Q: How can a nanobody grip a site that mixes acidic side chains, aromatic and aliphatic patches, and bare loop backbone? The target is a cupin domain-containing protein from Dongia sp.

Target sequence: MGVKLIRFGSNPPAIETGMPGNVISGNPSTKLQNYYTDQTGQFFAGIWESAPGKWQVSYGEEEFCAILAGKAVLTNVEGVAETFQKGDAFVIPKGFTGSWETIEAVKKWYVIFEPKV

Starting nanobody: QVQLVESVGGLVQPGDSLRLSCAASGPTFNIRVMAWFRQVPGKEREFVSHIRISDSTIYADSVEGRFTISRDSAKRTVYLQMNTLAPEDTAAYYCAAKDFPPHENVDANTYDSWGQGTLVTVSS

The predicted pose of the binder on its target:
């Protein structure tokens, strides 16, 4: 039998709630529903949400983001800021360091590759 | 069940260094994050640092610049190098592990496995 496709929204995984580390401002509670992890544990896909707030980030993974709702600002270590909102898609490459700020509560689809080293 | 065993802690003087280790055994295939927490009696556990299988790290503000987390994947061991220790660092230190996608979440409630803890005392 062939491998079955995973449709987001169908048989949703339990919501994992939490908080990011290194919070700069706000109370950015998060919700995560990870729909798929590949057999090697390096590829992930799902839905993530964040309440308004700002925190420091350092990416050891490659991440594709599609913003479904809300508004976020990512700022790198040189202070260059970019705003993303509903309908935007972008990649956060491995090695990105800076901050994530949720301006308006964010919902996004994500795809992540995190290499084992 | 995953088992986590911390090294023996110790009694040290202000300004000293100490290195803790935590070895994981059992069904460790799905561990993606290993972390250190600490707890002063009567207080809630406090996040110290974590490291992911990608070697991505995060530190609590109170320890950044003084503590370094690292790992040895072949030995399934995580280390915490604690430099410039101060009396405020006195606590029971706990190793923790979880299978968690890379979106950062430092809440202790998300960790599936915990060590028994090891006491670090910095004299005052």

A: It has to match each surface with suitable charges, nonpolar groups or hydrogen bonds. All structures and outcomes here are computed, and none is confirmed by experiment. Numbering runs sequentially along each chain, not by an antibody scheme. Mutations are always in the binder, and each step is made from and compared with the best design so far.

Q: Is D55R with N105F bad news for binding?

A: Yes, predicted binding suffers greatly. In CDR3, N105 hydrogen-bonds to the backbone of target T17 and M19, while D55 in CDR2 only grazes target V117. Phenylalanine cannot make those bonds, a plausible cause, but the variant has no reliable placement and the charge reversal may also matter.

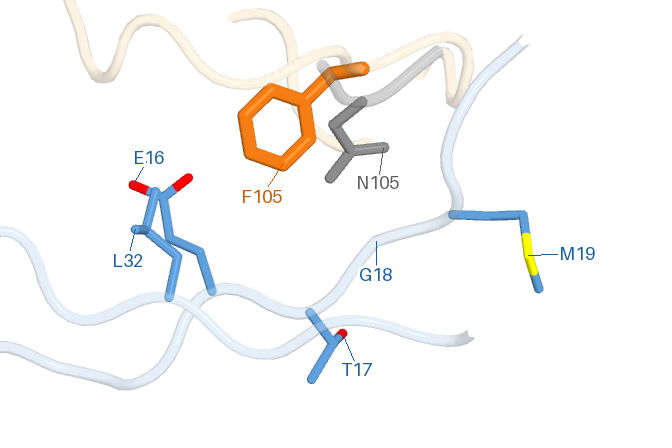
N105F near target T17, G18 and M19, with the old side chain gray, the new one orange and target residues blue. Dashes in these pictures mark polar contacts in a single prediction; a bond that most other predictions lack is treated as absent in the text.

Q: Is the nanobody a worse binder after S54T and I58V?

A: Yes, it is predicted to bind far worse, with no dependable pose. In CDR2, S54 hydrogen-bonds to target E114 and I58 rests against target G21. Threonine keeps the hydroxyl but adds a methyl that may crowd it, while valine shortens the reach.

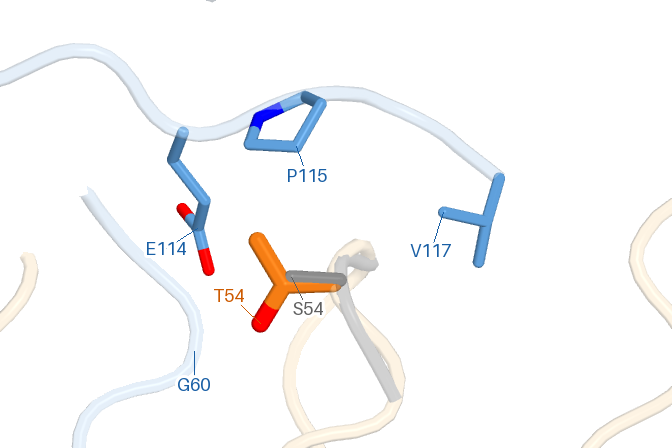
S54T, overlaid on the earlier pose, near target G60 and E114.

Q: Weaker or stronger with P102S and E104N?

A: Much weaker, the model predicts, and it cannot place the binder with confidence. In CDR3, P102 nestles against target F44, E61, I112 and E114, whereas E104 is peripheral. Losing proline's rigid, nonpolar ring seems the likelier cause.

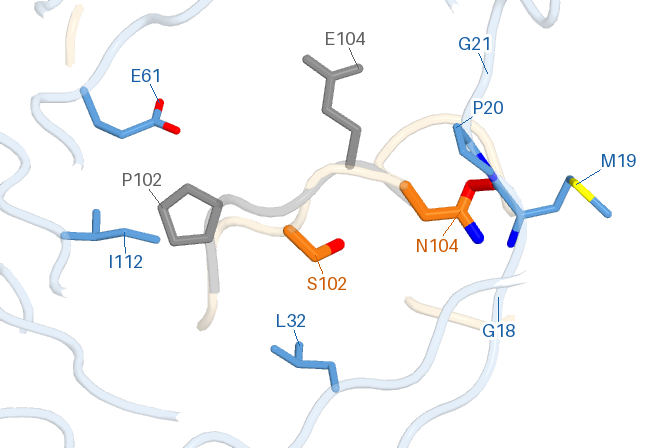
P102S and E104N near target M19, P20, E61 and I112.

Q: How would you characterise S56N with P102V?

A: Unfavourable: predicted binding falls, and the pose is uncertain. S56 in CDR2 hydrogen-bonds to the backbone of target S58, which asparagine may not reproduce. Valine keeps position 102 nonpolar but cannot constrain the loop as proline does.

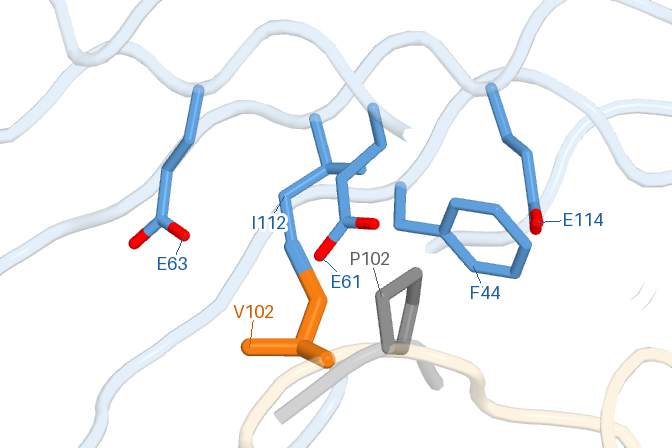
P102V near target F44, I112 and E114.

Q: Would R52P and S54G hurt binding?

A: Yes, they are predicted to hurt badly, leaving no convincing pose. R52 in CDR2 forms a salt bridge with target E114, the partner of S54 too. The new residues offer that carboxylate neither a charge nor a hydroxyl, which probably explains the loss.

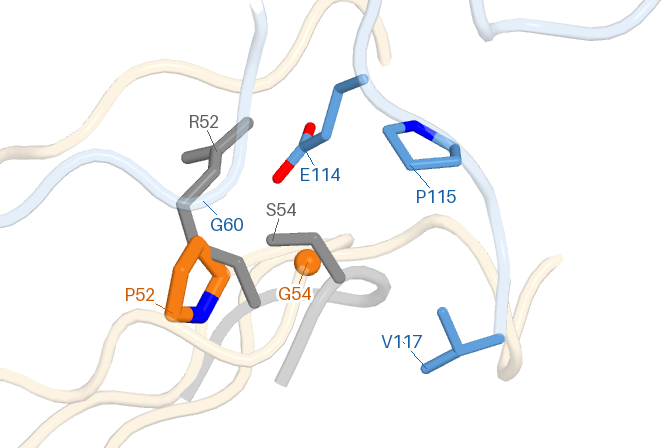
R52P and S54G, overlaid on the earlier pose, near target G60 and E114.

Q: Verdict on D55G with I58L?

A: Beneficial, by prediction, and both are carried forward. G55 skims target V117 as aspartate did, and L58 trades contact with target G21 for a light touch on N22. S54 loses its contact with target G60, and S56 its backbone hydrogen bond. These contacts do not explain the gain, though shedding negative charge near an acidic surface might help.

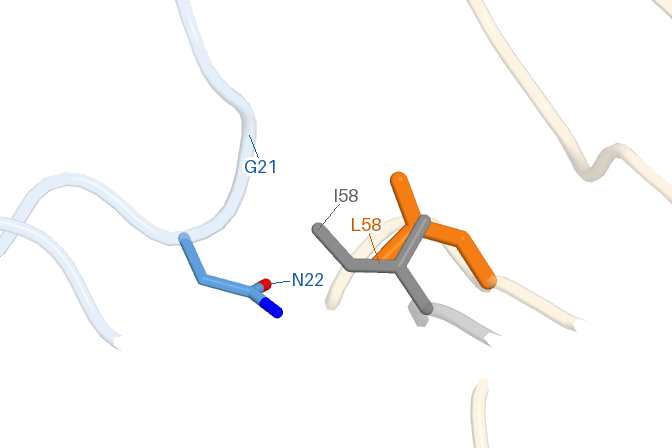
I58L near target G21 and N22.

Q: Is R52K with I53R bad news?

A: Yes, binding is expected to suffer. R52 lies against target E114 and I53 against target K116. Afterwards, K52 only brushes target E61, R53 hardly reaches target E114 and V117, and S54 loses its hydrogen bond to that glutamate. Positive charge alone seems insufficient, so side-chain shape probably matters.

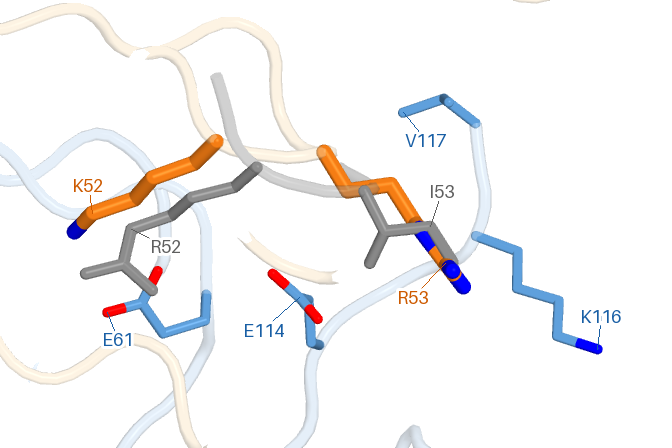
R52K and I53R near target E61, E114, K116 and V117.

Q: Does the nanobody bind worse after F100L and P101L?

A: Yes, far worse in the prediction, with no trustworthy pose. In CDR3, F100 covers target E16 and L32, and P101 meets target L32, N34 and F44. Leucine is nonpolar too, so the flat aromatic ring or proline's stiffness may be what is missed.

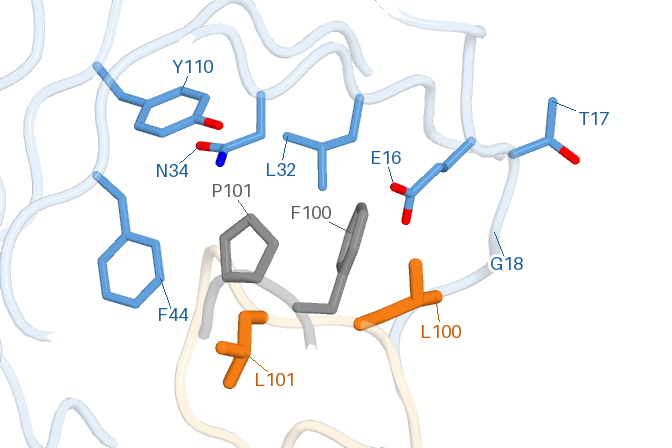
F100L and P101L near target E16, L32, N34 and F44.

Q: Weaker or stronger with S54V and E104D?

A: Predicted to be much weaker, and the binder's position is unresolved. Valine lacks the hydroxyl that S54 offers target E114. E104 only skirts target M19, P20 and G21, and aspartate keeps its charge, so suspicion falls mainly on valine.

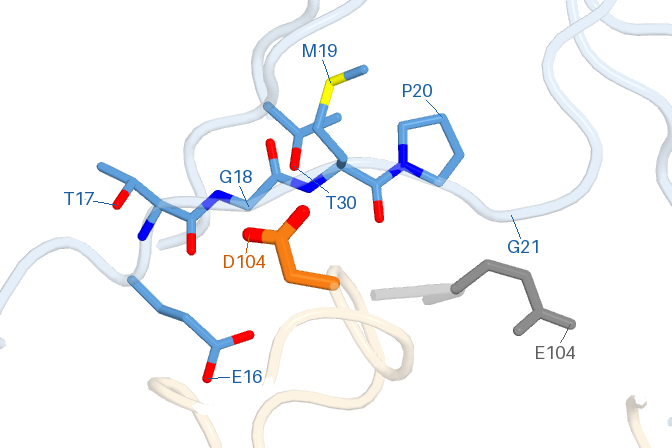
E104D, overlaid on the earlier pose, near target M19, P20 and G21.

Q: How would you characterise Y59P with D107Y?

A: Strongly unfavourable in the model, which finds no secure placement. Y59 in CDR2 lightly touches target N22, and D107 in CDR3 sits against target G18. Proline removes a backbone donor and may distort the binder, while tyrosine may be too bulky beside the target's backbone.

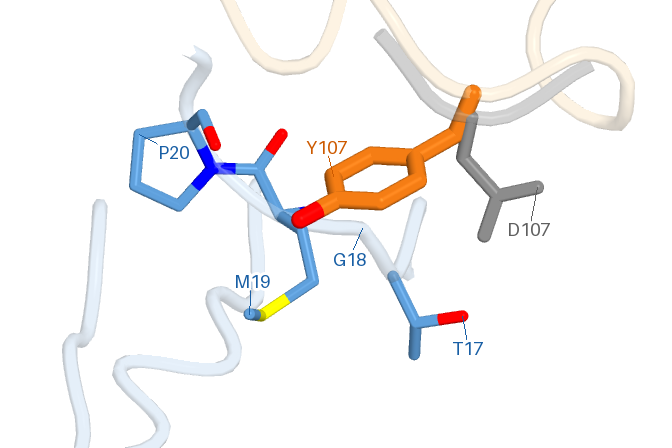
D107Y, overlaid on the earlier pose, near target G18 and M19.

Q: Would R32G and G55T hurt?

A: Yes, a large loss is predicted, with the pose in doubt. R32 in CDR1 hydrogen-bonds to the backbone of target G41 and leans on target F44, and glycine can supply neither side-chain contact. G55 hardly meets the target, but threonine could restrict the CDR2 turn.

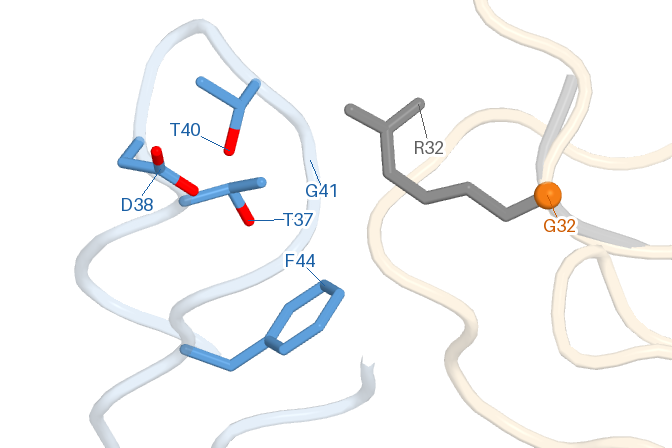
R32G, overlaid on the earlier pose, near target G41 and F44.

Q: Verdict on S54N with E104F?

A: Highly detrimental, by prediction, and no pose is credible. Asparagine can donate hydrogen bonds but may be too long to replace serine against target E114. Phenylalanine adds bulk where E104 only grazes the target's M19 to G21 loop.

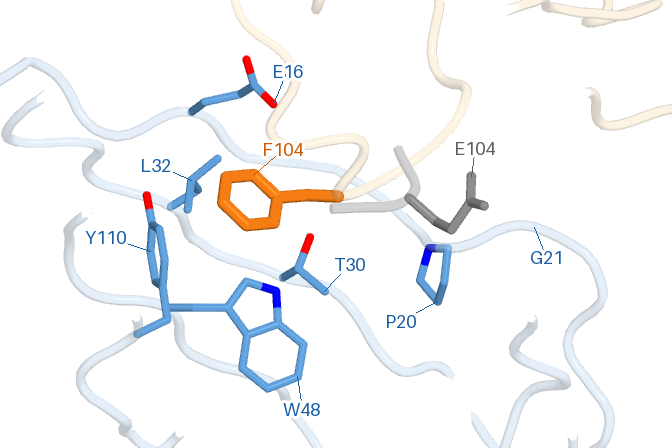
E104F, overlaid on the earlier pose, near target P20, G21 and W48.

Q: Is F29Y with S54Y bad news?

A: Yes, computed binding drops sharply, without a settled pose. F29 in CDR1 makes marginal contact with target K116 and gains only a hydroxyl. Tyrosine at 54 is the more drastic change, probably holding its hydroxyl too far out to bond with target E114.

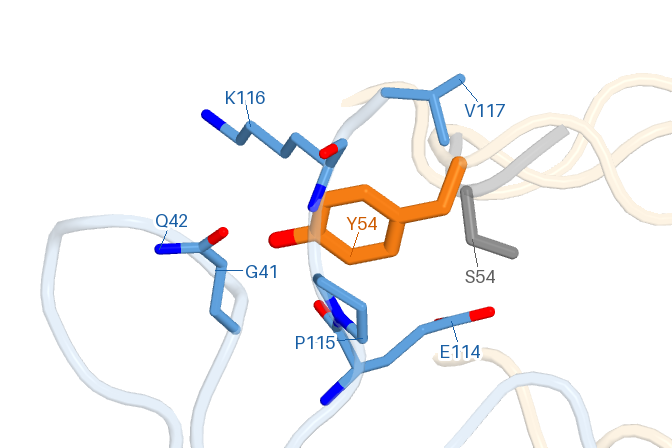
S54Y, overlaid on the earlier pose, near target E114, P115 and K116.

Q: Is it a worse binder after I53L and S54I?

A: Yes, predicted to be far worse, with an unreliable pose. Leucine reshapes the side chain lying against target K116, and isoleucine removes the donor to target E114. Every replacement of S54 so far accompanies a large loss, suggesting that a small hydroxyl suits this spot, though none is tested alone.

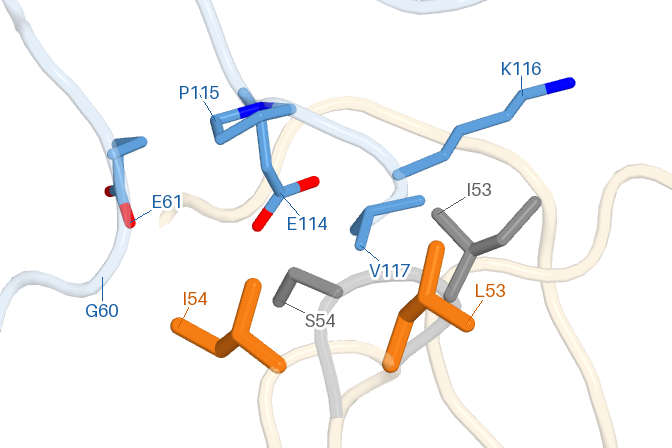
I53L and S54I near target E114, K116 and V117.

Q: Weaker or stronger with E104N and D107S?

A: Stronger, in the prediction, and both are kept. N104 stays peripheral, now also brushing target Q56. Where D107 rested on target G18, S107 hydrogen-bonds to the backbone of target M19, and the binder's framework D61 gains a hydrogen bond to target N22. Those bonds and the reduced negative charge may both help. The result also points to P102S as the earlier problem alongside E104N.

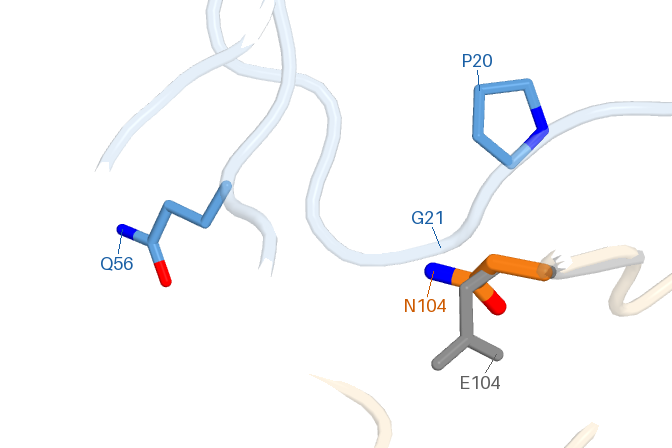
E104N near target P20, G21 and Q56.

Q: How would you characterise P102Y with H103W?

A: Unfavourable: modelled binding weakens. P102 fits against target F44, I112 and E114, but Y102 merely grazes target E16. H103 contacts target L32, W48, Y110 and I112, of which W103 retains only I112. The bond from binder D61 to target N22 also goes. The larger rings seem to unseat the CDR3 tip.

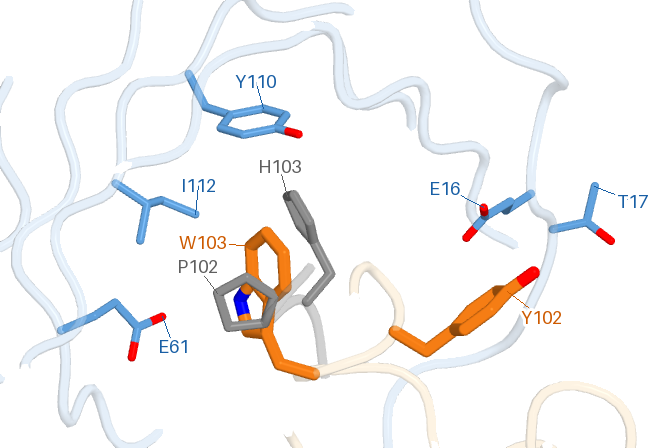
P102Y and H103W, with the old binder overlaid on the new pose, near target E16, Y110 and I112.

Q: Would N104D and T110V hurt?

A: No, they are predicted to help, and both are kept. D104 still only skims target M19 and P20. In CDR3, V110 lies against target E16 as threonine did, with a methyl replacing the hydroxyl. Binder R52 gains close contact with target E114, and binder V106 with target M19. Snugger packing may explain the gain, though neither mutation can be credited alone. Since position 104 regains a negative charge, charge there seems not to be decisive.

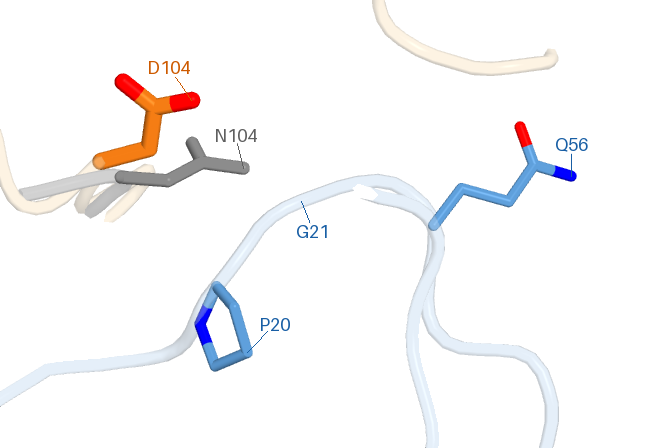
N104D near target P20, G21 and Q56.

Q: Which design is best overall?

A: The one carrying D55G, I58L, E104D, D107S and T110V. It is predicted to bind far better than the starting nanobody, with a confidently modelled interface.

Final sequence: QVQLVESVGGLVQPGDSLRLSCAASGPTFNIRVMAWFRQVPGKEREFVSHIRISGSTLYADSVEGRFTISRDSAKRTVYLQMNTLAPEDTAAYYCAAKDFPPHDNVSANVYDSWGQGTLVTVSS

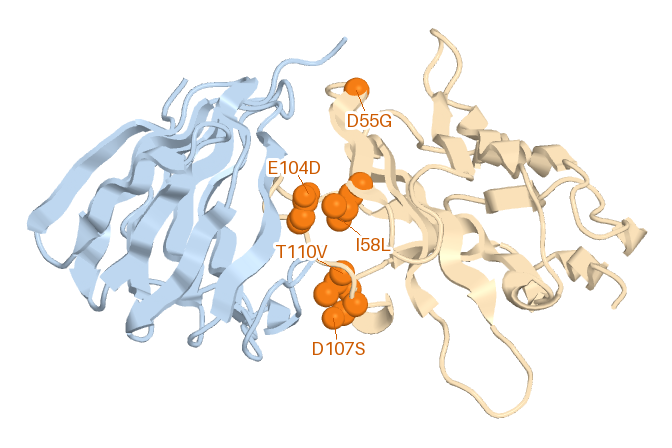
The final complex, with the target pale blue, the binder pale orange and side chains that differ from the start as orange spheres.

Q: What does this target want from a binder?

A: The predictions favor a closely fitted CDR3: aromatic F100 and rigid P101 and P102 over the target's L32, F44 and I112, then compact H103 against target W48 and Y110, hydrogen-bonded to target E63. Binder N105 and V106 hydrogen-bond to the target's backbone at T17 and M19, while binder K98 forms a salt bridge with target E16.

They also favor arginine at 52 and serine at 54 for target E114, isoleucine at 53 against target K116, and arginine at 32 for target G41 and F44. The gains come around this core, with glycine at 55, leucine at 58, asparagine or aspartate at 104, serine at 107 and valine at 110. Because all mutations come in pairs, individual preferences are inferences, but the predictions argue against replacing the prolines, enlarging the CDR3 tip, or disturbing the donors to target E114 and the target's exposed backbone.